# Side-chain substitutions in a minibinder against ribosomal protein uL10

The binder covers a surface of helices and loops on the large ribosomal subunit protein uL10 from Anaerococcus, where nonpolar side chains lie among charged and polar ones. All structures and binding outcomes here are computer predictions, and none is a laboratory measurement.

Target sequence: MSEKAIAAKQEVVNEIKEKIENAQSVTLVGFDRMDVKEITDLRNKFREKNAEYKVYKNTMMRFAFQELGYEELIDELKGSNALIFSNEDLVNGPKVAVDYTKEGDEEKEKLVLKAGVVEGNFQTGEQMMAIATLPPTEALHSMLANVLQAPIRRLAGDLNNTVSKIAIALDAVREKKEQAGE

Starting binder, 93 residues: QPVLSPREILFRFYVLLDDYIPGDDYGYGYDEDYEYIFYYGIPVFEDDEEFDRWMERAFDDFDRFLEDNPEYEPMREDMEEIRRFFEEYRRSR

This is the structural model for those sequences.
């Protein structure tokens, strides 16, 4: 295997890392085999909302996640996976993904939200789905709450705490941008 | 010609698998039979003993994979190169 081929693979890993660091949210999705038309339609839906859907080899994502310290994302890399980068908005990427899952038969789901990253913090697939189903401000409220302090059953009941922590972090980012930009 | 680090050896190992095995990154059922070459996580190696154990298991799984899937025999020469990098690292420390 040539050194040129090794370098090209490293560039893919570096690309994934850069896109994760620059996005407002990142969603890891599993997909079942999709034909060319379905993939094209799905990519266009993401593009319309200023998000990017991109399929990477699991090995490339594995090294990128390891280098960024996202071990929980690595655990989800079974089967076919893609990344959704939501660059200008926290919610649009996850929302398109959830809306797409609702267009099909749920028993034959072709797209599954597995996990994500919001502001450098790991999120479960359930947390990413919660972001997708709320208005941007309320989604920020629902996702930034620290869920590591509670059992999963209790976490589902404590969505208000999740919302509050997400909103605080994202409001702080908005305030900094408004002060710097204005 | 510097001795490759564990990270560089690991990277070359899994990049080689990606180059030869079509559709493998989409989760076709190899991972249950050959855990250390089609795996879902990368262990953090706290020391060289952990790295050695991982790579030895990975090479054992690879050898078994080739026995079970002889159509991939062309990979063997490239994997032997990676095995040599591993042995060089072991001797260097």
């Amino acid at each position: 295997m040539s050194e040129k081929a090794i370098a090209a693979k490293q560039e893919v890993v570096n690309e994934i890392k850069e896109k994760i660091e620059n996005a407002q949210s990142v969603t890891l999705v599993g997909f079942d085999r999709m034909d060319v038309k379905e993939i094209t339609d799905l990519r266009n839906k993401f593009r319309e909302k200023n998000a990017e859907y991109k399929v990477y080899k699991n090995t490339m994502m594995r090294f990128a996640f390891q280098e960024l310290g996202y071990e929980e994302l690595i655990d989800e890399l079974k089967g076919s996976n893609a990344l959704i980068f939501s660059n200008e908005d926290l919610v649009n990427g996850p929302k398109v993904a959830v809306d797409y899952t609702k267009e099909g038969d749920e028993e034959k789901e072709k797209l599954v939200l597995k996990a994500g990253v919001v502001e450098g913090n790991f999120q479960t697939g359930e947390q990413m789905m919660a972001i997708a189903t709320l208005p941007p401000t309320e989604a920020l409220h629902s996702m930034l709450a620290n869920v590591l302090q509670a059992p999963i059953r209790r976490l589902a009941g404590d969505l208000n705490n999740t919302v509050s922590k997400i909103a605080i972090a994202l409001d702080a980012v908005r305030e900094k941008k408004e002060q710097a930009g204005e | 010609q510097p001795v490759l680090s564990p990270r560089e050896i690991l990277f070359r190992f899994y990049v080689l698998l990606d180059d030869y095995i079509p559709g493998d990154d989409y989760g076709y059922g190899y991972d249950e039979d050959y855990e250390y070459i089609f795996y879902y996580g990368i262990p953090v190696f706290e020391d060289d003993e952990e790295f050695d154990r991982w790579m030895e298991r990975a090479f054992d799984d690879f050898d078994r994979f080739l026995e079970d899937n002889p159509e991939y025999e062309p990979m063997r020469e490239d994997m032997e190169e990676i095995r040599r990098f591993f042995e060089e690292y072991r001797r260097s420390r």

The binder's first helix lies against the target, with a long loop alongside. Each mutant is made from the working design, meaning the best so far, and is compared with it. Substitutions always refer to the binder.

## R12D+L16F+I42P+W54F

Q: Arg12 forms a salt bridge with target Glu3 and touches Ile6. Leu16 meets target Met1, Ile42 rests on target Arg62, Phe63 and Gln66, and Trp54 has no steady target contact. What happens when all four change?

A: The modelled interface deteriorates, and no reliable binding pose emerges. Aspartate may repel Glu3 and proline may distort the loop, but no single substitution can be blamed.

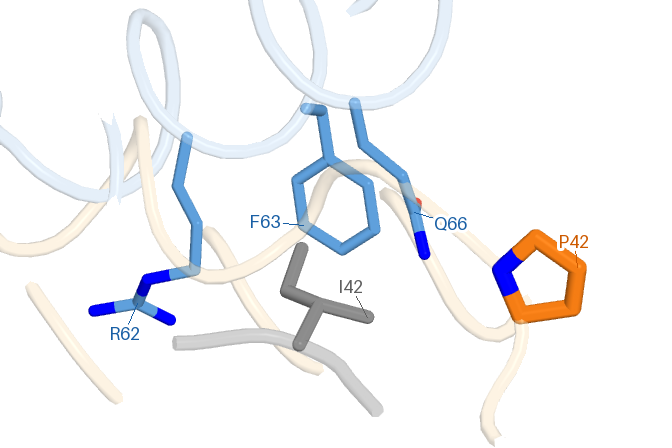
I42P on the earlier pose, with the old side chain gray, the new one orange, and target Arg62, Phe63 and Gln66 blue. In every panel, a dashed line is a polar contact in that particular model; the text goes by what most predictions agree on, which may be fewer bonds.

## D18L

Q: Asp18, in the first helix, touches and hydrogen-bonds with target Lys57 and Thr59. How does leucine fare here?

A: This mutant is expected to be a weaker binder, and its placement is uncertain. Leucine's side chain has neither charge nor hydrogen-bonding groups, so it probably suits this polar spot poorly.

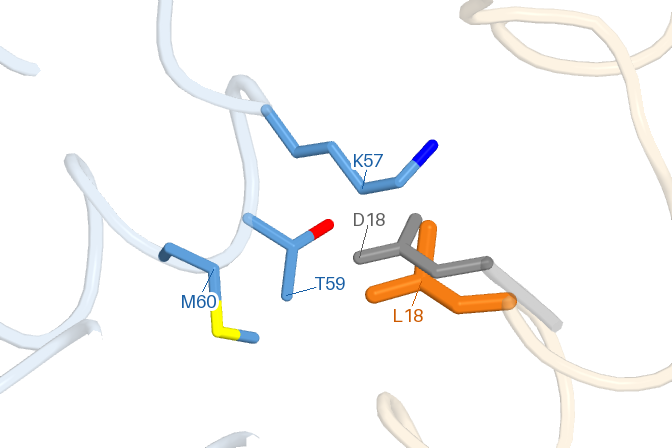
D18L beside target Lys57, Thr59 and Met60.

## L10D+L16F

Q: In the first helix, Leu10 grazes target Phe63 and Leu16 lies against target Met1. What do aspartate and phenylalanine do in their places?

A: Predicted binding weakens, with no dependable pose to inspect. A charge near the target's aromatic ring could be costly, as could extra bulk near Met1.

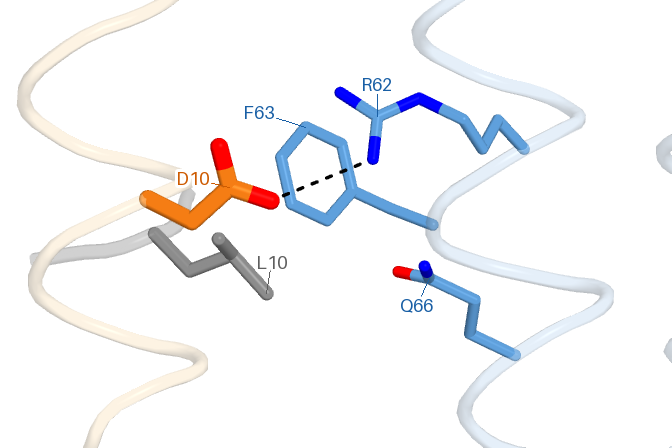
L10D near target Arg62, Phe63 and Gln66.

## L10E

Q: What if Leu10, with its light touch on target Phe63, becomes glutamate and nothing else changes?

A: The modelled interface deteriorates, and the binder cannot be placed with confidence. Position 10 seems to disfavor acids, perhaps because a carboxylate there is partly shielded from water.

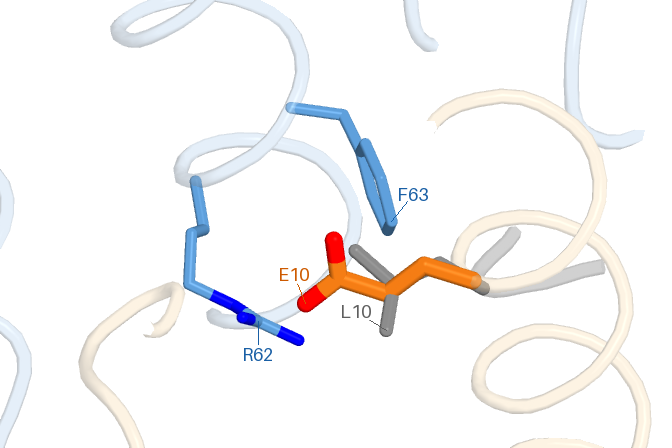
L10E near target Arg62 and Phe63.

## R7F+G27L

Q: Helix residue Arg7 leans on target Phe63 and pairs with Glu67, while loop residue Gly27 brushes target Gly79 and Ser80. What follows when both become hydrophobic?

A: A weaker binder is expected, and its pose is unresolved. Phenylalanine cannot keep the salt bridge, and leucine may crowd or stiffen the loop. Either could be responsible.

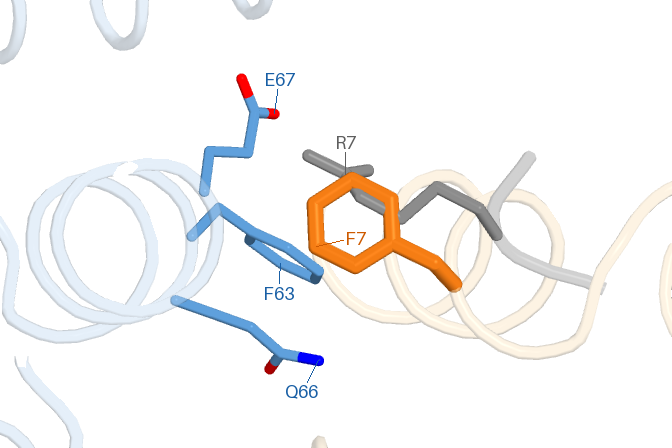
R7F with target Phe63, Gln66 and Glu67.

## R7L+L10F

Q: Arg7 and Leu10 both reach target Phe63, and Arg7 also bridges to target Glu67. How do leucine at 7 and phenylalanine at 10 compare?

A: The modelled interface deteriorates, leaving no trustworthy contacts. Extra nonpolar surface around Phe63 may not repay the lost charge pair, or the new ring may not fit.

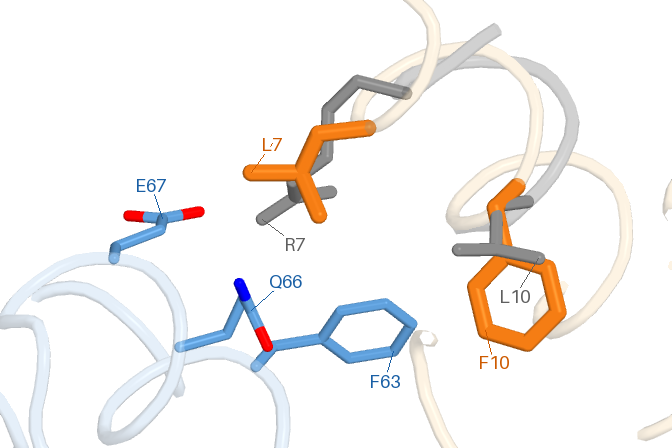
R7L+L10F with target Phe63, Gln66 and Glu67.

## E32Y+E35G

Q: Loop residues Glu32 and Glu35 make no steady contact with the target. What comes of changing them to tyrosine and glycine?

A: The modelled interface improves, and this mutant becomes the working design. Neither new residue holds a steady contact, though the binder shifts and its Val15 leaves target Ile6. The contacts do not explain the gain, which may reflect the loop's shape or reduced negative charge.

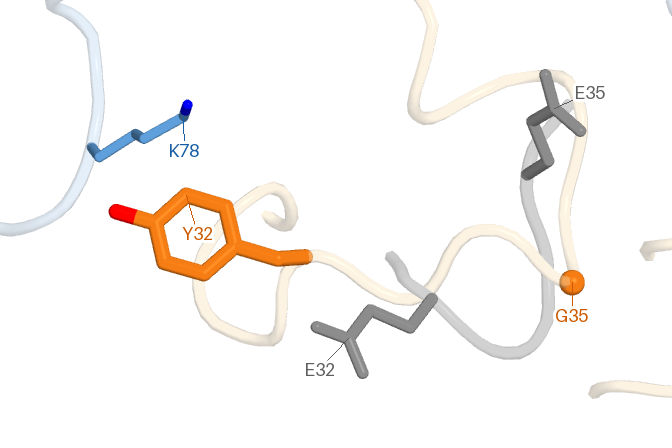
E32Y+E35G near target Lys78, with the old binder laid onto the new pose.

## F11I+R12M

Q: Phe11 sits among target Ile6, Lys9, Gln10, Val13, Met60 and Phe63. Its helix neighbor Arg12 contacts target Glu3 and Ile6. What is the effect of isoleucine and methionine here?

A: The mutant is expected to be a much weaker binder, and no convincing pose is found. Isoleucine probably cannot fill the ring's space, and methionine cannot form the salt bridge to Glu3. Their separate costs are unknown.

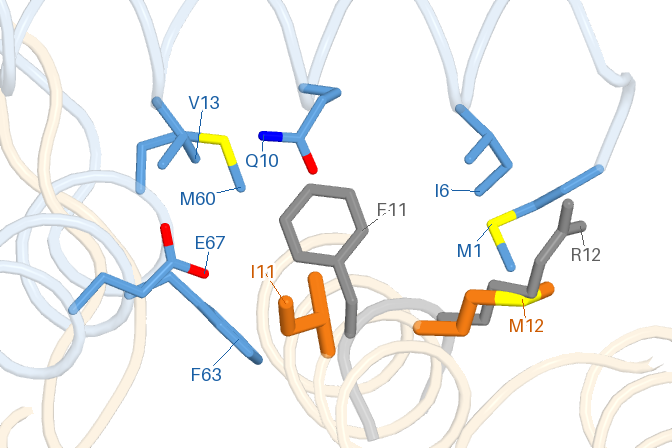
F11I+R12M on the earlier pose, with target residues including Ile6, Val13, Met60 and Phe63.

## D24Y

Q: Loop residue Asp24 rests against target Gly79. What does tyrosine do here?

A: The modelled interface improves greatly, and D24Y is carried forward. Tyr24 itself only skims target Arg62. The pose shifts, however, and binder Asp25 gains packing against target Lys57 and hydrogen bonds with Asn58. The benefit therefore seems indirect, coming from a better-seated neighbor.

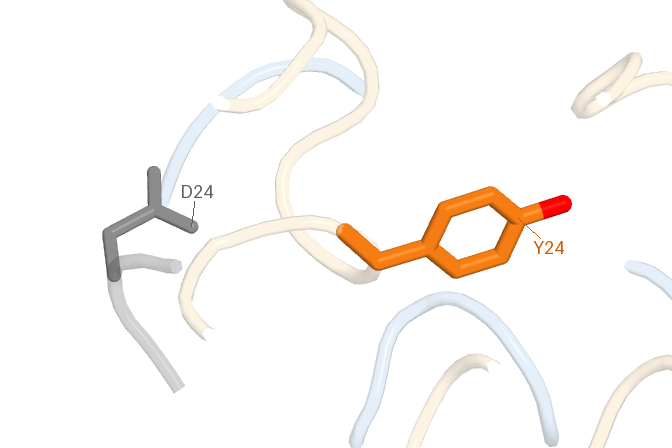
D24Y with the old binder laid onto the new pose and no target residue close enough to draw.

## F13Y+V44D

Q: Helix residue Phe13 has no steady target contact, and loop residue Val44 touches target Gln66. How does making both more polar play out?

A: Predicted binding is essentially unchanged, so the working design stays. Neither Tyr13 nor Asp44 steadily engages the target, which suggests that the valine contact contributes little.

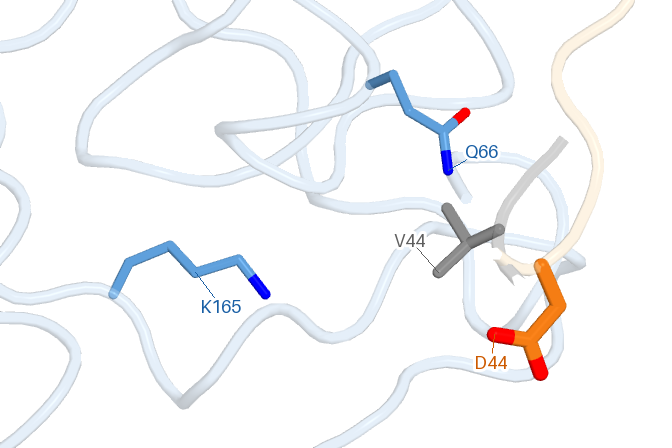
V44D with target Gln66 and Lys165.

## D25Y+Y40R

Q: In the loop, Asp25 lies against target Lys57 and hydrogen-bonds with Asn58, Thr59 and Arg62. Tyr40 holds target Arg62 through packing and a backbone hydrogen bond. What if they become tyrosine and arginine?

A: The modelled interface deteriorates sharply. In a shifted pose, Tyr25 keeps only the Lys57 contact, Arg40 has no steady partner, and binder Tyr26 leaves target Gly79. A bulky ring probably disrupts the polar network, and Arg40 may be repelled by Arg62.

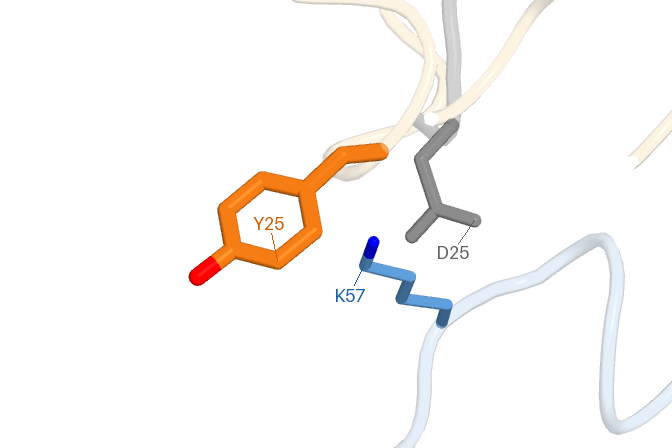
D25Y beside target Lys57, with the old binder laid onto the new pose.

## R7Q+G35D

Q: Arg7 now hydrogen-bonds to target Gln10 as well as contacting Phe63 and Glu67, while Gly35 has no steady partner. What do glutamine and aspartate bring?

A: A far weaker binder is expected. The pose moves, Gln7 hydrogen-bonds to target Gln66 instead, and binder Val44 loses its contact there. Asp35 has no steady contact. Loss of the Glu67 salt bridge is a plausible cause, though replacing the loop glycine may also matter.

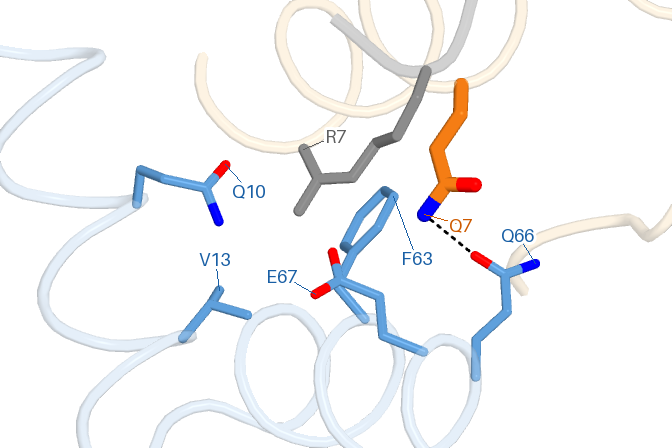
R7Q among target Gln10, Val13, Phe63, Gln66 and Glu67.

## R7Q+D61E

Q: Arg7, the partner of target Gln10, Phe63 and Glu67, again becomes glutamine. What happens when the accompanying change is at Asp61, a second-helix residue without steady target contact?

A: The modelled interface deteriorates markedly. Gln7 keeps only Phe63, and Glu61 finds no steady partner. As the binder shifts, Leu10 gains target Phe63, Arg12 gains target Met1, and Tyr14 trades target Phe63 for Thr59. Phe11 loses target Met60, and Asp19 loses its salt bridge to target Lys9. Two large declines sharing R7Q point toward the arginine, although neither isolates it.

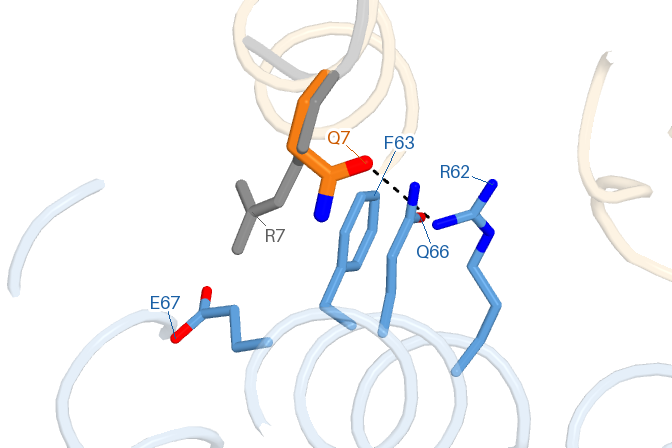
R7Q with target Arg62, Phe63, Gln66 and Glu67, the old binder laid onto the new pose.

## D18P

Q: In the working design, Asp18 forms a salt bridge with target Lys57 and touches Thr59. How does proline fare?

A: Predicted binding is much weaker, with no reliable pose. Like leucine, proline removes the charge that complements Lys57. It also lacks a backbone NH and may disturb the helix.

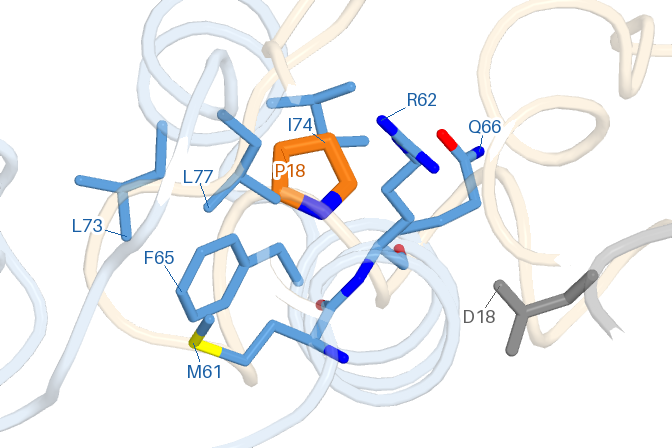
D18P on the earlier pose, with target residues including Arg62, Phe65, Ile74 and Leu77.

## D25E+V44S+E46R+N69H

Q: Asp25 engages target Lys57, Asn58, Thr59 and Arg62, and Val44 touches target Gln66. Glu46 and Asn69 have no steady target contacts. What results from changing these four loop residues?

A: This mutant is expected to be a stronger binder and becomes the working design. Glu25 keeps Lys57 packing and hydrogen bonds with Asn58 and Arg62, but loses Thr59. Ser44 just reaches Gln66, while Arg46 and His69 lack steady partners. Keeping a carboxylate seems to preserve much of the network, but no new contact explains the gain.

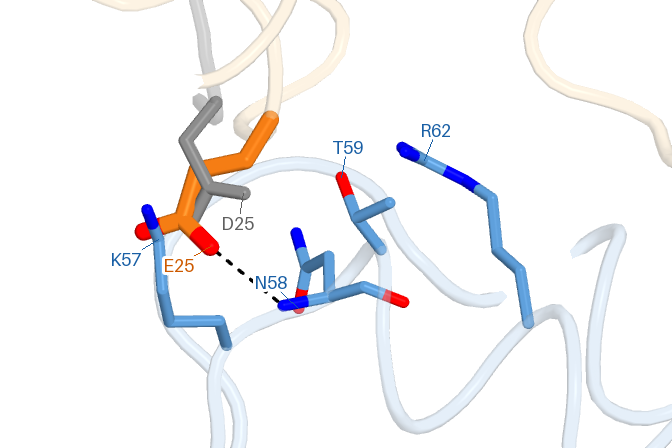
D25E with target Lys57, Asn58, Thr59 and Arg62.

## Y32F+Y40D

Q: In the loop, Tyr32 grazes target Asp171, and Tyr40 packs and hydrogen-bonds with target Arg62. What if they become phenylalanine and aspartate?

A: The modelled interface deteriorates substantially. Neither new residue holds a steady contact. In the altered pose, binder Ile42 gains a backbone hydrogen bond to target Gln66, but Glu25 loses its bonds to target Arg62 and the Asn58 backbone. Mutants with either charge at position 40 fare poorly, so tyrosine's packing may be what counts.

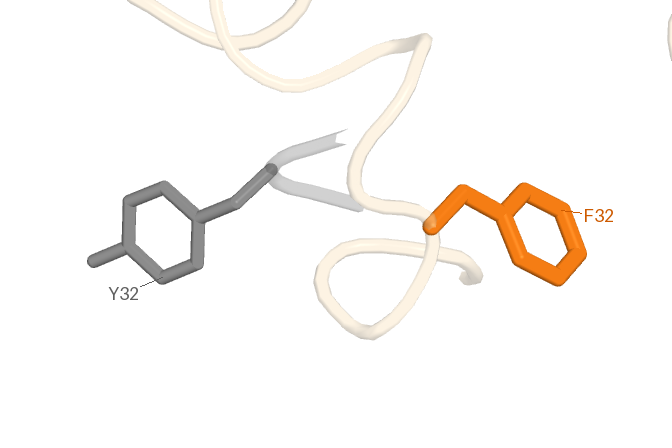
Y32F with the old binder laid onto the new pose and no target residue within drawing range.

## R7S+V15L+P43S+D78F

Q: Arg7 bonds with target Gln10 and Glu67, and Val15 meets target Met1 and Lys9. Pro43 brushes target Gln66, while Asp78, in the third helix, hydrogen-bonds to the target's Met1 backbone. What does replacing all four do?

A: A much weaker binder is expected, and its position is uncertain. Serine is probably too short to replace arginine, and phenylalanine cannot supply aspartate's hydrogen bond, but the four effects cannot be separated.

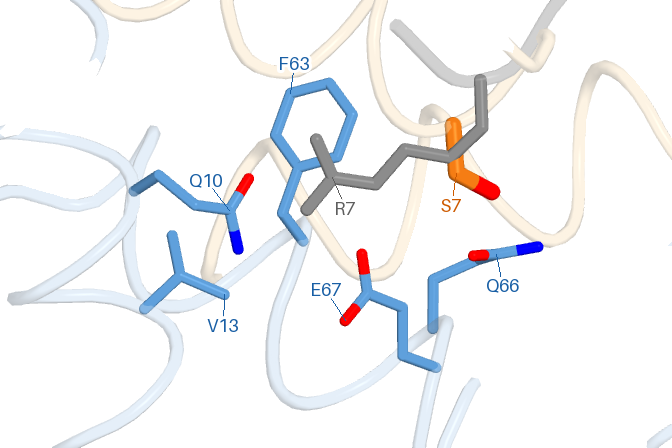
R7S on the earlier pose, with target Gln10, Val13, Phe63, Gln66 and Glu67.

## The best design: D24Y+D25E+E32Y+E35G+V44S+E46R+N69H

This design has a confidently modelled interface and is expected to be a much stronger binder than the start. All its substitutions lie in loops.

Final sequence: QPVLSPREILFRFYVLLDDYIPGYEYGYGYDYDYGYIFYYGIPSFRDDEEFDRWMERAFDDFDRFLEDHPEYEPMREDMEEIRRFFEEYRRSR

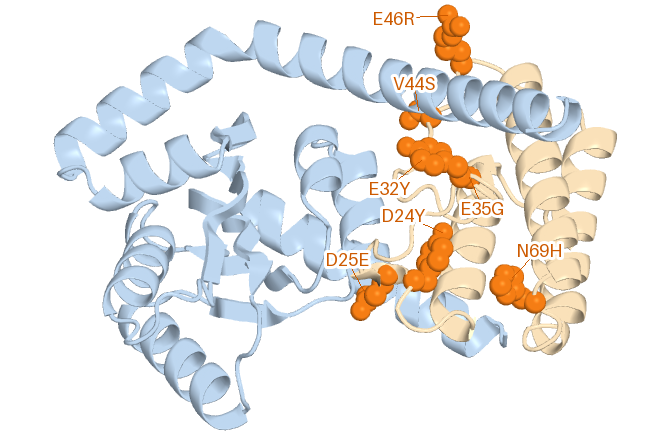
The final complex, with the target pale blue, the binder pale orange and side chains that differ from the start as orange spheres.

## What this target wants from a binder

On the first helix, the predictions favor a nonpolar center with complementary charges around it. Aromatic Phe11 fills the patch around target Ile6, Val13, Met60 and Phe63, flanked by binder Tyr14 and Val15. Binder Arg7 and Arg12 pair with target Glu67 and Glu3, and binder Asp18 and Asp19 with target Lys57 and Lys9.

In the loop, they favor tyrosine at 24, an acid at 25 beside target Lys57 and Asn58, and packing side chains, Tyr40 and Ile42, against target Arg62. Binder Tyr26 and Tyr28 cover target Gly79, while position 44 tolerates polar residues.

They disfavor an acid at 10 and leucine or proline at 18. Mutants with several substitutions also argue, less directly, against replacing Arg7, shrinking Phe11, putting a ring at 25 or placing a charge at 40.